Scientist: The target is the ribosomal silencing factor RsfS from Porphyromonas: MKTTTANSKALVDSIVEGIKEKKGKNIVIIDMANVDDSICNYMVIAEGNTPVQVEAIQDSVLDTARIQTGEKPLHSHIGNGEWVAMDYVDVMVHIFVPALREFYNIEQLWADAKQIRLENE

The starting binder is a nanobody: DVQLVESGGGLVQAGGSLRLSCAASGFISRSDILYWGRQAPGKGREWVSGIVVGTGSTAYASSVKGRFTISRDNAKNTLYLQMNNLKPEDTALYYCARLALIPRYSRGDEFEHWGQGTQVTVSS

Predicted starting complex, target first:
Amino acid sequence: MKTTTANSKALVDSIVEGIKEKKGKNIVIIDMANVDDSICNYMVIAEGNTPVQVEAIQDSVLDTARIQTGEKPLHSHIGNGEWVAMDYVDVMVHIFVPALREFYNIEQLWADAKQIRLENE
Amino acid sequence: DVQLVESGGGLVQAGGSLRLSCAASGFISRSDILYWGRQAPGKGREWVSGIVVGTGSTAYASSVKGRFTISRDNAKNTLYLQMNNLKPEDTALYYCARLALIPRYSRGDEFEHWGQGTQVTVSS
Repeated sequence: MKTTTANSKALVDSIVEGIKEKKGKNIVIIDMANVDDSICNYMVIAEGNTPVQVEAIQDSVLDTARIQTGEKPLHSHIGNGEWVAMDYVDVMVHIFVPALREFYNIEQLWADAKQIRLENE
Repeated sequence: DVQLVESGGGLVQAGGSLRLSCAASGFISRSDILYWGRQAPGKGREWVSGIVVGTGSTAYASSVKGRFTISRDNAKNTLYLQMNNLKPEDTALYYCARLALIPRYSRGDEFEHWGQGTQVTVSS
């Protein structure tokens, strides 16, 4: 991955901070460097226990990323709160309730990519 | 818009085989996941198998691993599920779906699109 990796990493750090601020759990960062023709550099996947918490995590991520990096998402989705996403062009953020995260098991499909699982705090 | 149409279901004896097809139309990104799910009467959805469009990486639920094979024909934009050694427990409505993991390629603020499904019934 060329030129955007350093900026993407700072953005990922801010996103992770925003997730932790609202007690998001089981944070996984999928590094897309070895995925040919990837549209993004990173996917950040995490969970909140309820739709209310998932939405609070999204709000915290939006605020933290804007304050610390100046970035705002190109698109964001707010469904019924069970799955939210933020498209920062080079970084994709997905926050699920646990049942949906277990159902889709997105990490399994990129098992060959570098994955960083952060410790819960 | 993404449209997904399944076919190939039917009635088959235990131990038999079926091949399901899913014809997809509309935009599908290389980062998207195409998957087969199933739903038996009175039960929740079960994820069966998925494939990453761009890399071809596959994954399977433990209940079907070794018996089912997912594949994709990029030229025809068609997803397949080869089901071998079928068991009565595999009886369900099988549907294909697309997950739009890159939000700007979603439509109508939806992450996922489903087909209507095709019924598979396995008799003992």

Numbering each chain sequentially, without an antibody scheme, where do they meet?

Colleague: The binder's CDR3 lies across target strands bearing Trp83, Asp87 and His94. CDR1, CDR2 and the framework meet a helical patch including the target's Phe103, Tyr104 and Leu109. All structures and binding outcomes here are computed predictions, not measurements.

Scientist: Binder Tyr105 rests against target Ile39. Could Y105R weaken the interaction?

Colleague: Yes, it is predicted to. Arginine only grazes target His75, and neighbouring binder Arg104 loses its backbone hydrogen bond to target Asp87. The aromatic ring may help position the loop.

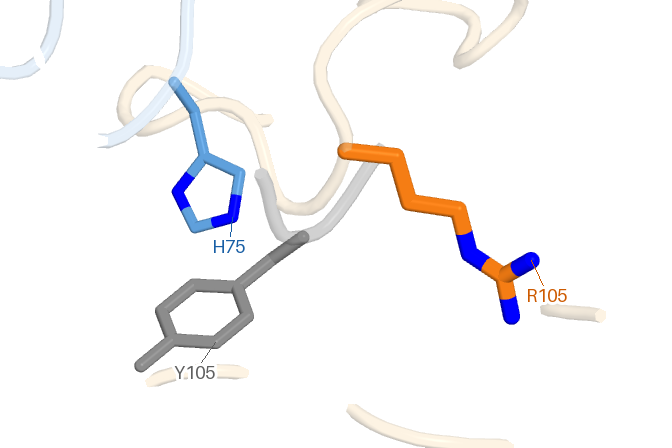
Y105R near target His75, with the old binder laid onto the new pose, the old side chain gray, the new orange and target residues blue. Only one of the repeated predictions is pictured each time, with dashes for its possible hydrogen bonds; the text goes by what most predictions agree on, which may be fewer bonds.

Scientist: Binder Tyr35 touches target Phe103 and Tyr104, while binder Leu101 sits among target Met43, Trp83, His94, Ile106 and Trp110. Would a mutant with Y35R and L101G lose grip?

Colleague: Yes, its predicted grip loosens greatly, and no reliable pose emerges. Both mutations probably remove hydrophobic packing, but their effects can't be separated.

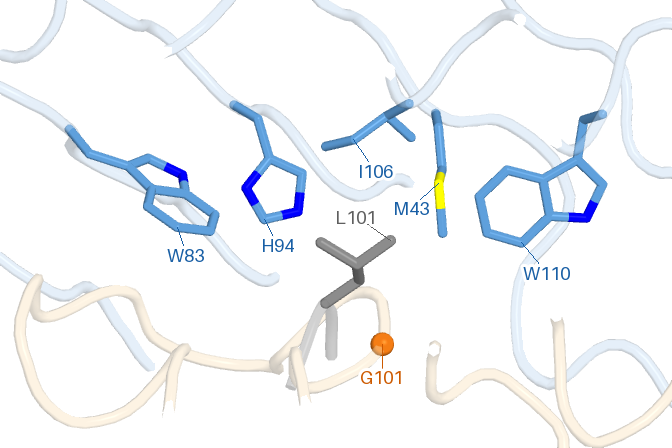
L101G, laid onto the earlier design's pose, with target Met43, Trp83 and His94.

Scientist: Binder Glu112 lies against target Tyr104 and hydrogen-bonds to it. Is E112W an improvement over the best design so far?

Colleague: No, it's a large predicted step backward. Tryptophan contacts target Phe103 and Tyr104, but the hydrogen bond disappears, and binder Tyr35 and Arg45 lose touch with that phenylalanine. The bulky ring seems to disturb its neighbours, despite some new contacts elsewhere.

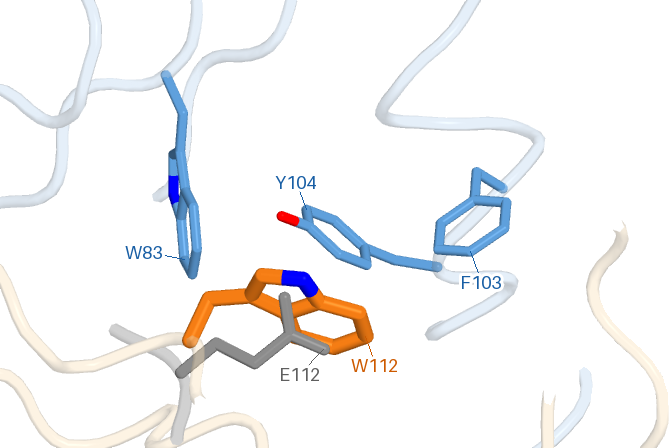
E112W with target Trp83, Phe103 and Tyr104.

Scientist: Binder Leu99 contacts target Trp83 and Tyr104, and binder Pro103 contacts target His75, Ala85 and Asp87. Is L99V with P103N worth pursuing?

Colleague: No, it is expected to bind far worse, and its placement is uncertain. Valine has less reach and asparagine lacks proline's rigidity, so either could be responsible.

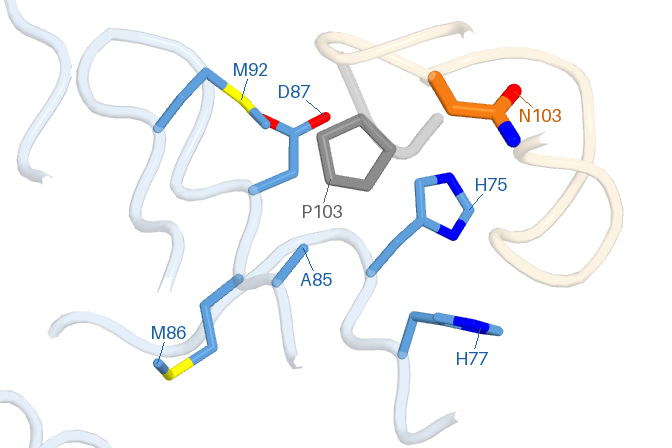
P103N with target His75, Ala85 and Asp87.

Scientist: Binder Thr58 just brushes target Leu109. Does T58S make the binder stickier?

Colleague: No, it's modelled as about equally sticky. Serine makes the same glancing contact, suggesting that threonine's methyl group contributes little.

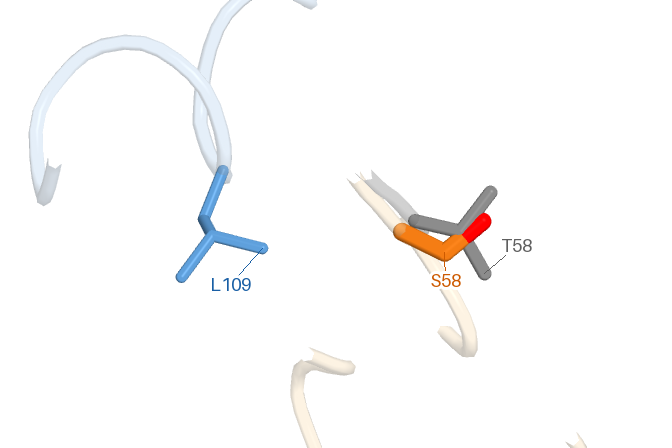
T58S beside target Leu109.

Scientist: Binder Ser57, in CDR2, hydrogen-bonds to the backbone of target Leu109. Could S57V weaken the interaction?

Colleague: Unlikely; predicted binding stays similar. Valine leans on target Leu109 and Asp112, which perhaps offsets the lost bond.

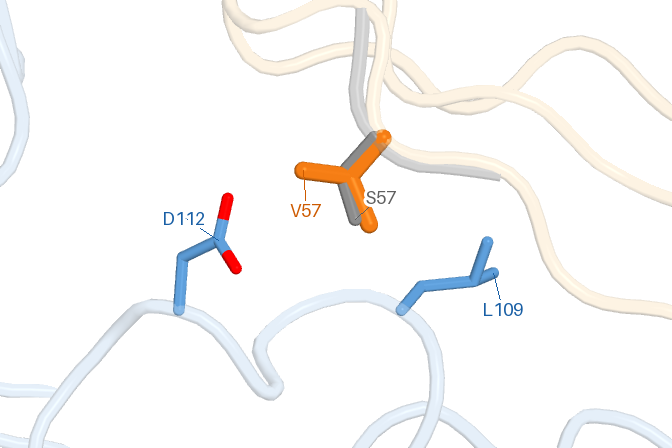
S57V with target Leu109 and Asp112.

Scientist: Binder Leu101 fills the pocket around target Met43 and Trp83, its backbone hydrogen-bonding to target His94. Would the L101R mutant lose grip?

Colleague: Yes, the computed grip loosens sharply. There is no dependable pose to inspect, but this largely nonpolar pocket probably can't accommodate a long, charged side chain.

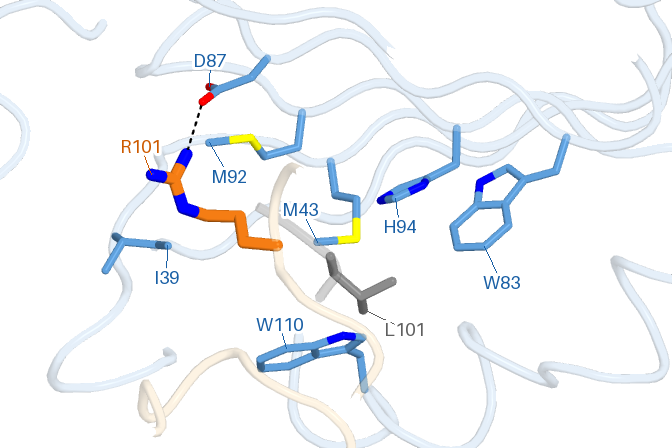
L101R with target Met43, Trp83, His94 and Trp110.

Scientist: Back at binder Ser57, with its bond to target Leu109, is S57N an improvement?

Colleague: Yes, a predicted improvement, and it replaces the starting sequence as the best design so far. Asparagine keeps that hydrogen bond and adds one to target Asp112. Its longer amide side chain apparently bridges both partners.

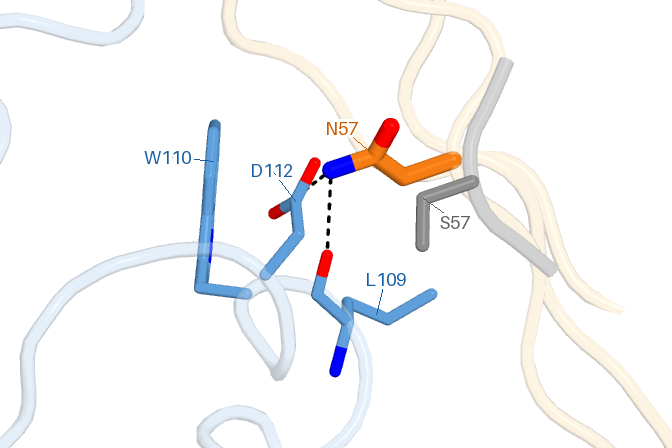
S57N with target Leu109, Trp110 and Asp112.

Scientist: In that design, binder Thr58 skims target Gln108 and Leu109. Is T58M worth pursuing?

Colleague: Not for binding, which is predicted to stay about the same. Methionine hardly reaches target Leu109. With smaller and larger residues both tolerated, this position looks peripheral.

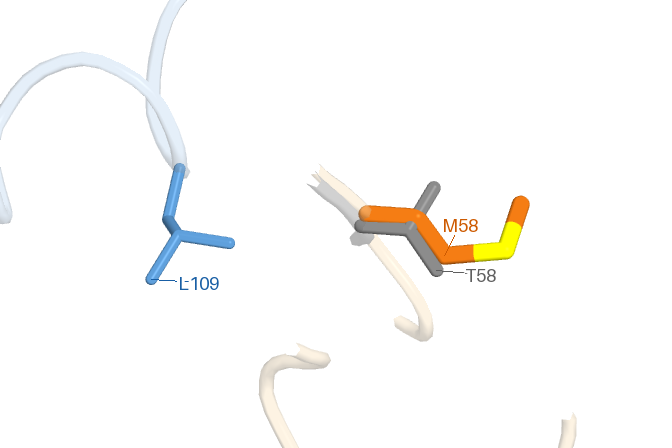
T58M beside target Leu109.

Scientist: Binder Asn57 bridges target Leu109 and Asp112. Does N57H make the binder stickier?

Colleague: No, it's predicted to be less sticky. Histidine rests on target Leu109 and bonds to the backbone of target Gln108, but gives up asparagine's hydrogen bonds. Its ring may have the wrong geometry for that bridge.

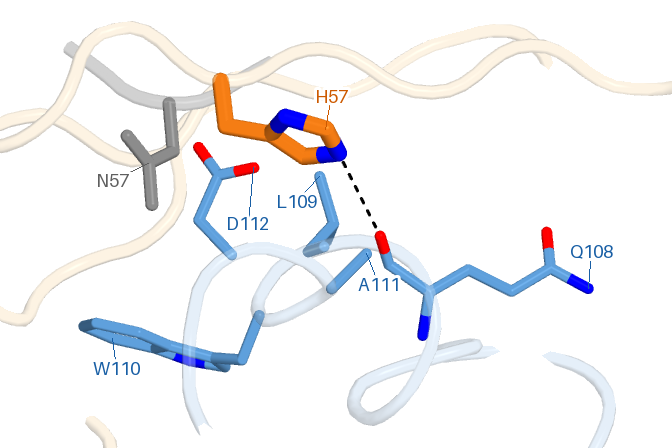
N57H with target Gln108, Leu109 and Asp112.

Scientist: Take that same bridging Asn57, plus binder Leu99, which touches target Trp83 and Tyr104. Could N57L with L99F weaken the interaction?

Colleague: Yes, the predicted weakening is large. The new leucine loses the hydrogen bonds and scarcely meets target Leu109. Phenylalanine adds contacts with target His94, Phe96 and Ile106, but binder Leu101 loses target Trp83. Crowding, lost polar bonds or both could explain it.

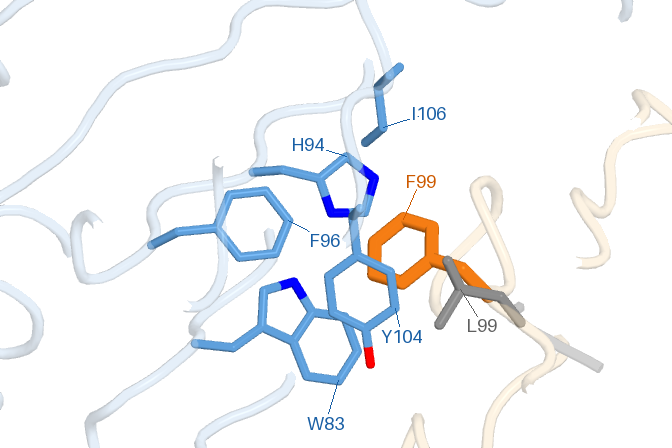
L99F with target Trp83, His94, Phe96, Tyr104 and Ile106.

Scientist: Binder Phe111 lies against target His77, Trp83, Val84 and Ala85. Would the F111H mutant lose grip?

Colleague: No, its modelled grip is much the same. Histidine still sits against target His77 and Trp83, and hydrogen-bonds to the former and to the latter's backbone. Those bonds plausibly compensate for reduced packing. The design keeps phenylalanine.

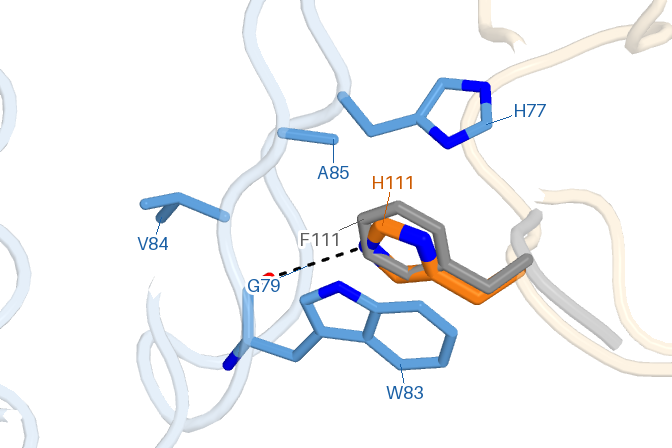
F111H with target His77, Trp83, Val84 and Ala85.

Scientist: In CDR1, binder Arg30 starts out salt-bridged to target Asp37, but in the best design so far it only grazes target Ile39, which binder Ser31 also contacts. Is R30S with S31V an improvement?

Colleague: Yes, predicted binding improves, and both mutations carry forward. Binder Ser30 hydrogen-bonds to the backbone of target Asp36, and binder Val31 meets target Met32. A small polar residue may suit that target loop while valine adds nonpolar contact, though neither can be credited alone.

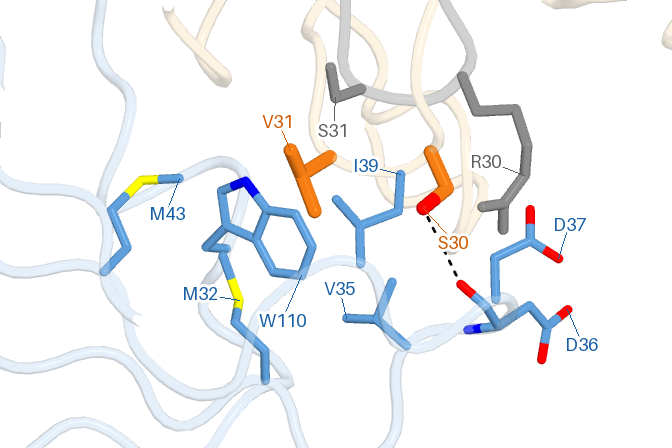
R30S and S31V with target Met32, Asp36, Asp37 and Ile39.

Scientist: Binder Leu101 now touches target Met43, Trp83 and His94. Is L101M worth pursuing?

Colleague: Yes, it is expected to bind better, and becomes the best design so far. Methionine keeps the same partners and the backbone bond to target His94, so its own contacts don't explain the gain. Elsewhere, binder Ser106 and Gly108 gain hydrogen bonds to target His77. Perhaps a flexible, still nonpolar side chain lets CDR3 settle.

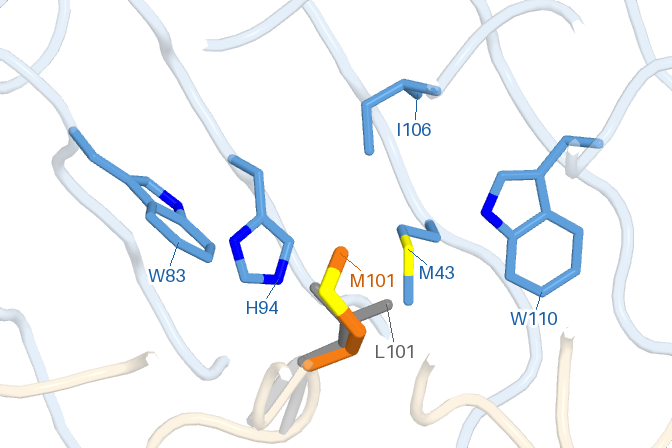
L101M with target Met43, Trp83 and His94.

Scientist: Binder Asn57 now bonds to the backbones of target Gln108 and Leu109, and rests against target Asp112. Does N57S make the binder stickier?

Colleague: No, it's predicted to be about equally sticky, so asparagine stays. Serine retains the bond to target Leu109. Asparagine's earlier advantage may have depended on hydrogen-bonding to target Asp112, which it no longer does in this background.

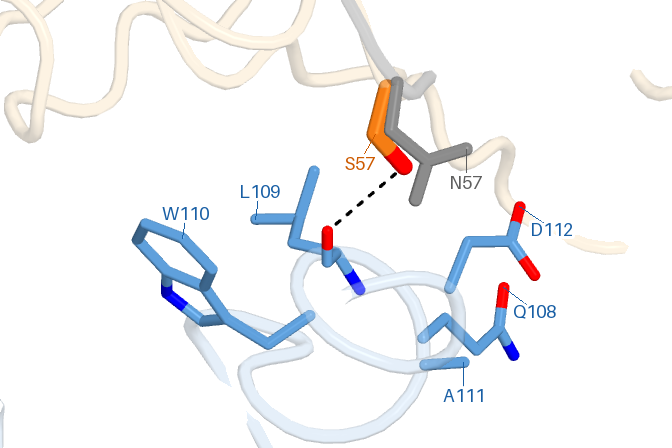
N57S with target Gln108, Leu109 and Asp112.

Scientist: Which design is best overall?

Colleague: The one carrying R30S, S31V, S57N and L101M, with a confidently modelled interface and far better predicted binding than the start: DVQLVESGGGLVQAGGSLRLSCAASGFISSVDILYWGRQAPGKGREWVSGIVVGTGNTAYASSVKGRFTISRDNAKNTLYLQMNNLKPEDTALYYCARLAMIPRYSRGDEFEHWGQGTQVTVSS

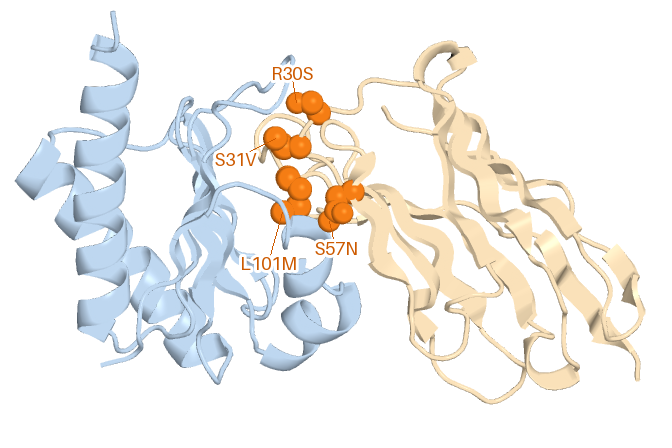
The final complex, with the target pale blue, the binder pale orange and side chains that differ from the start as orange spheres.

Scientist: So what does this target want from a binder?

Colleague: The predictions favor a nonpolar CDR3 core around target Trp83: methionine at binder position 101, leucine retained at 99, and a ring at 111, either phenylalanine or histidine. Around that core, they favor keeping binder Tyr105 and Glu112. Binder Pro103, Tyr35 and Arg104, which salt-bridges target Asp87, also look useful, though no mutant isolates them.

Toward the edges, they favor binder Ser30 and Val31 together, and asparagine at 57, whose advantage depends on context. Binder position 58 is permissive. They disfavor arginine at 101 or 105, tryptophan at 112 and histidine at 57, and suggest caution with extra bulk that gains contacts at its neighbours' expense.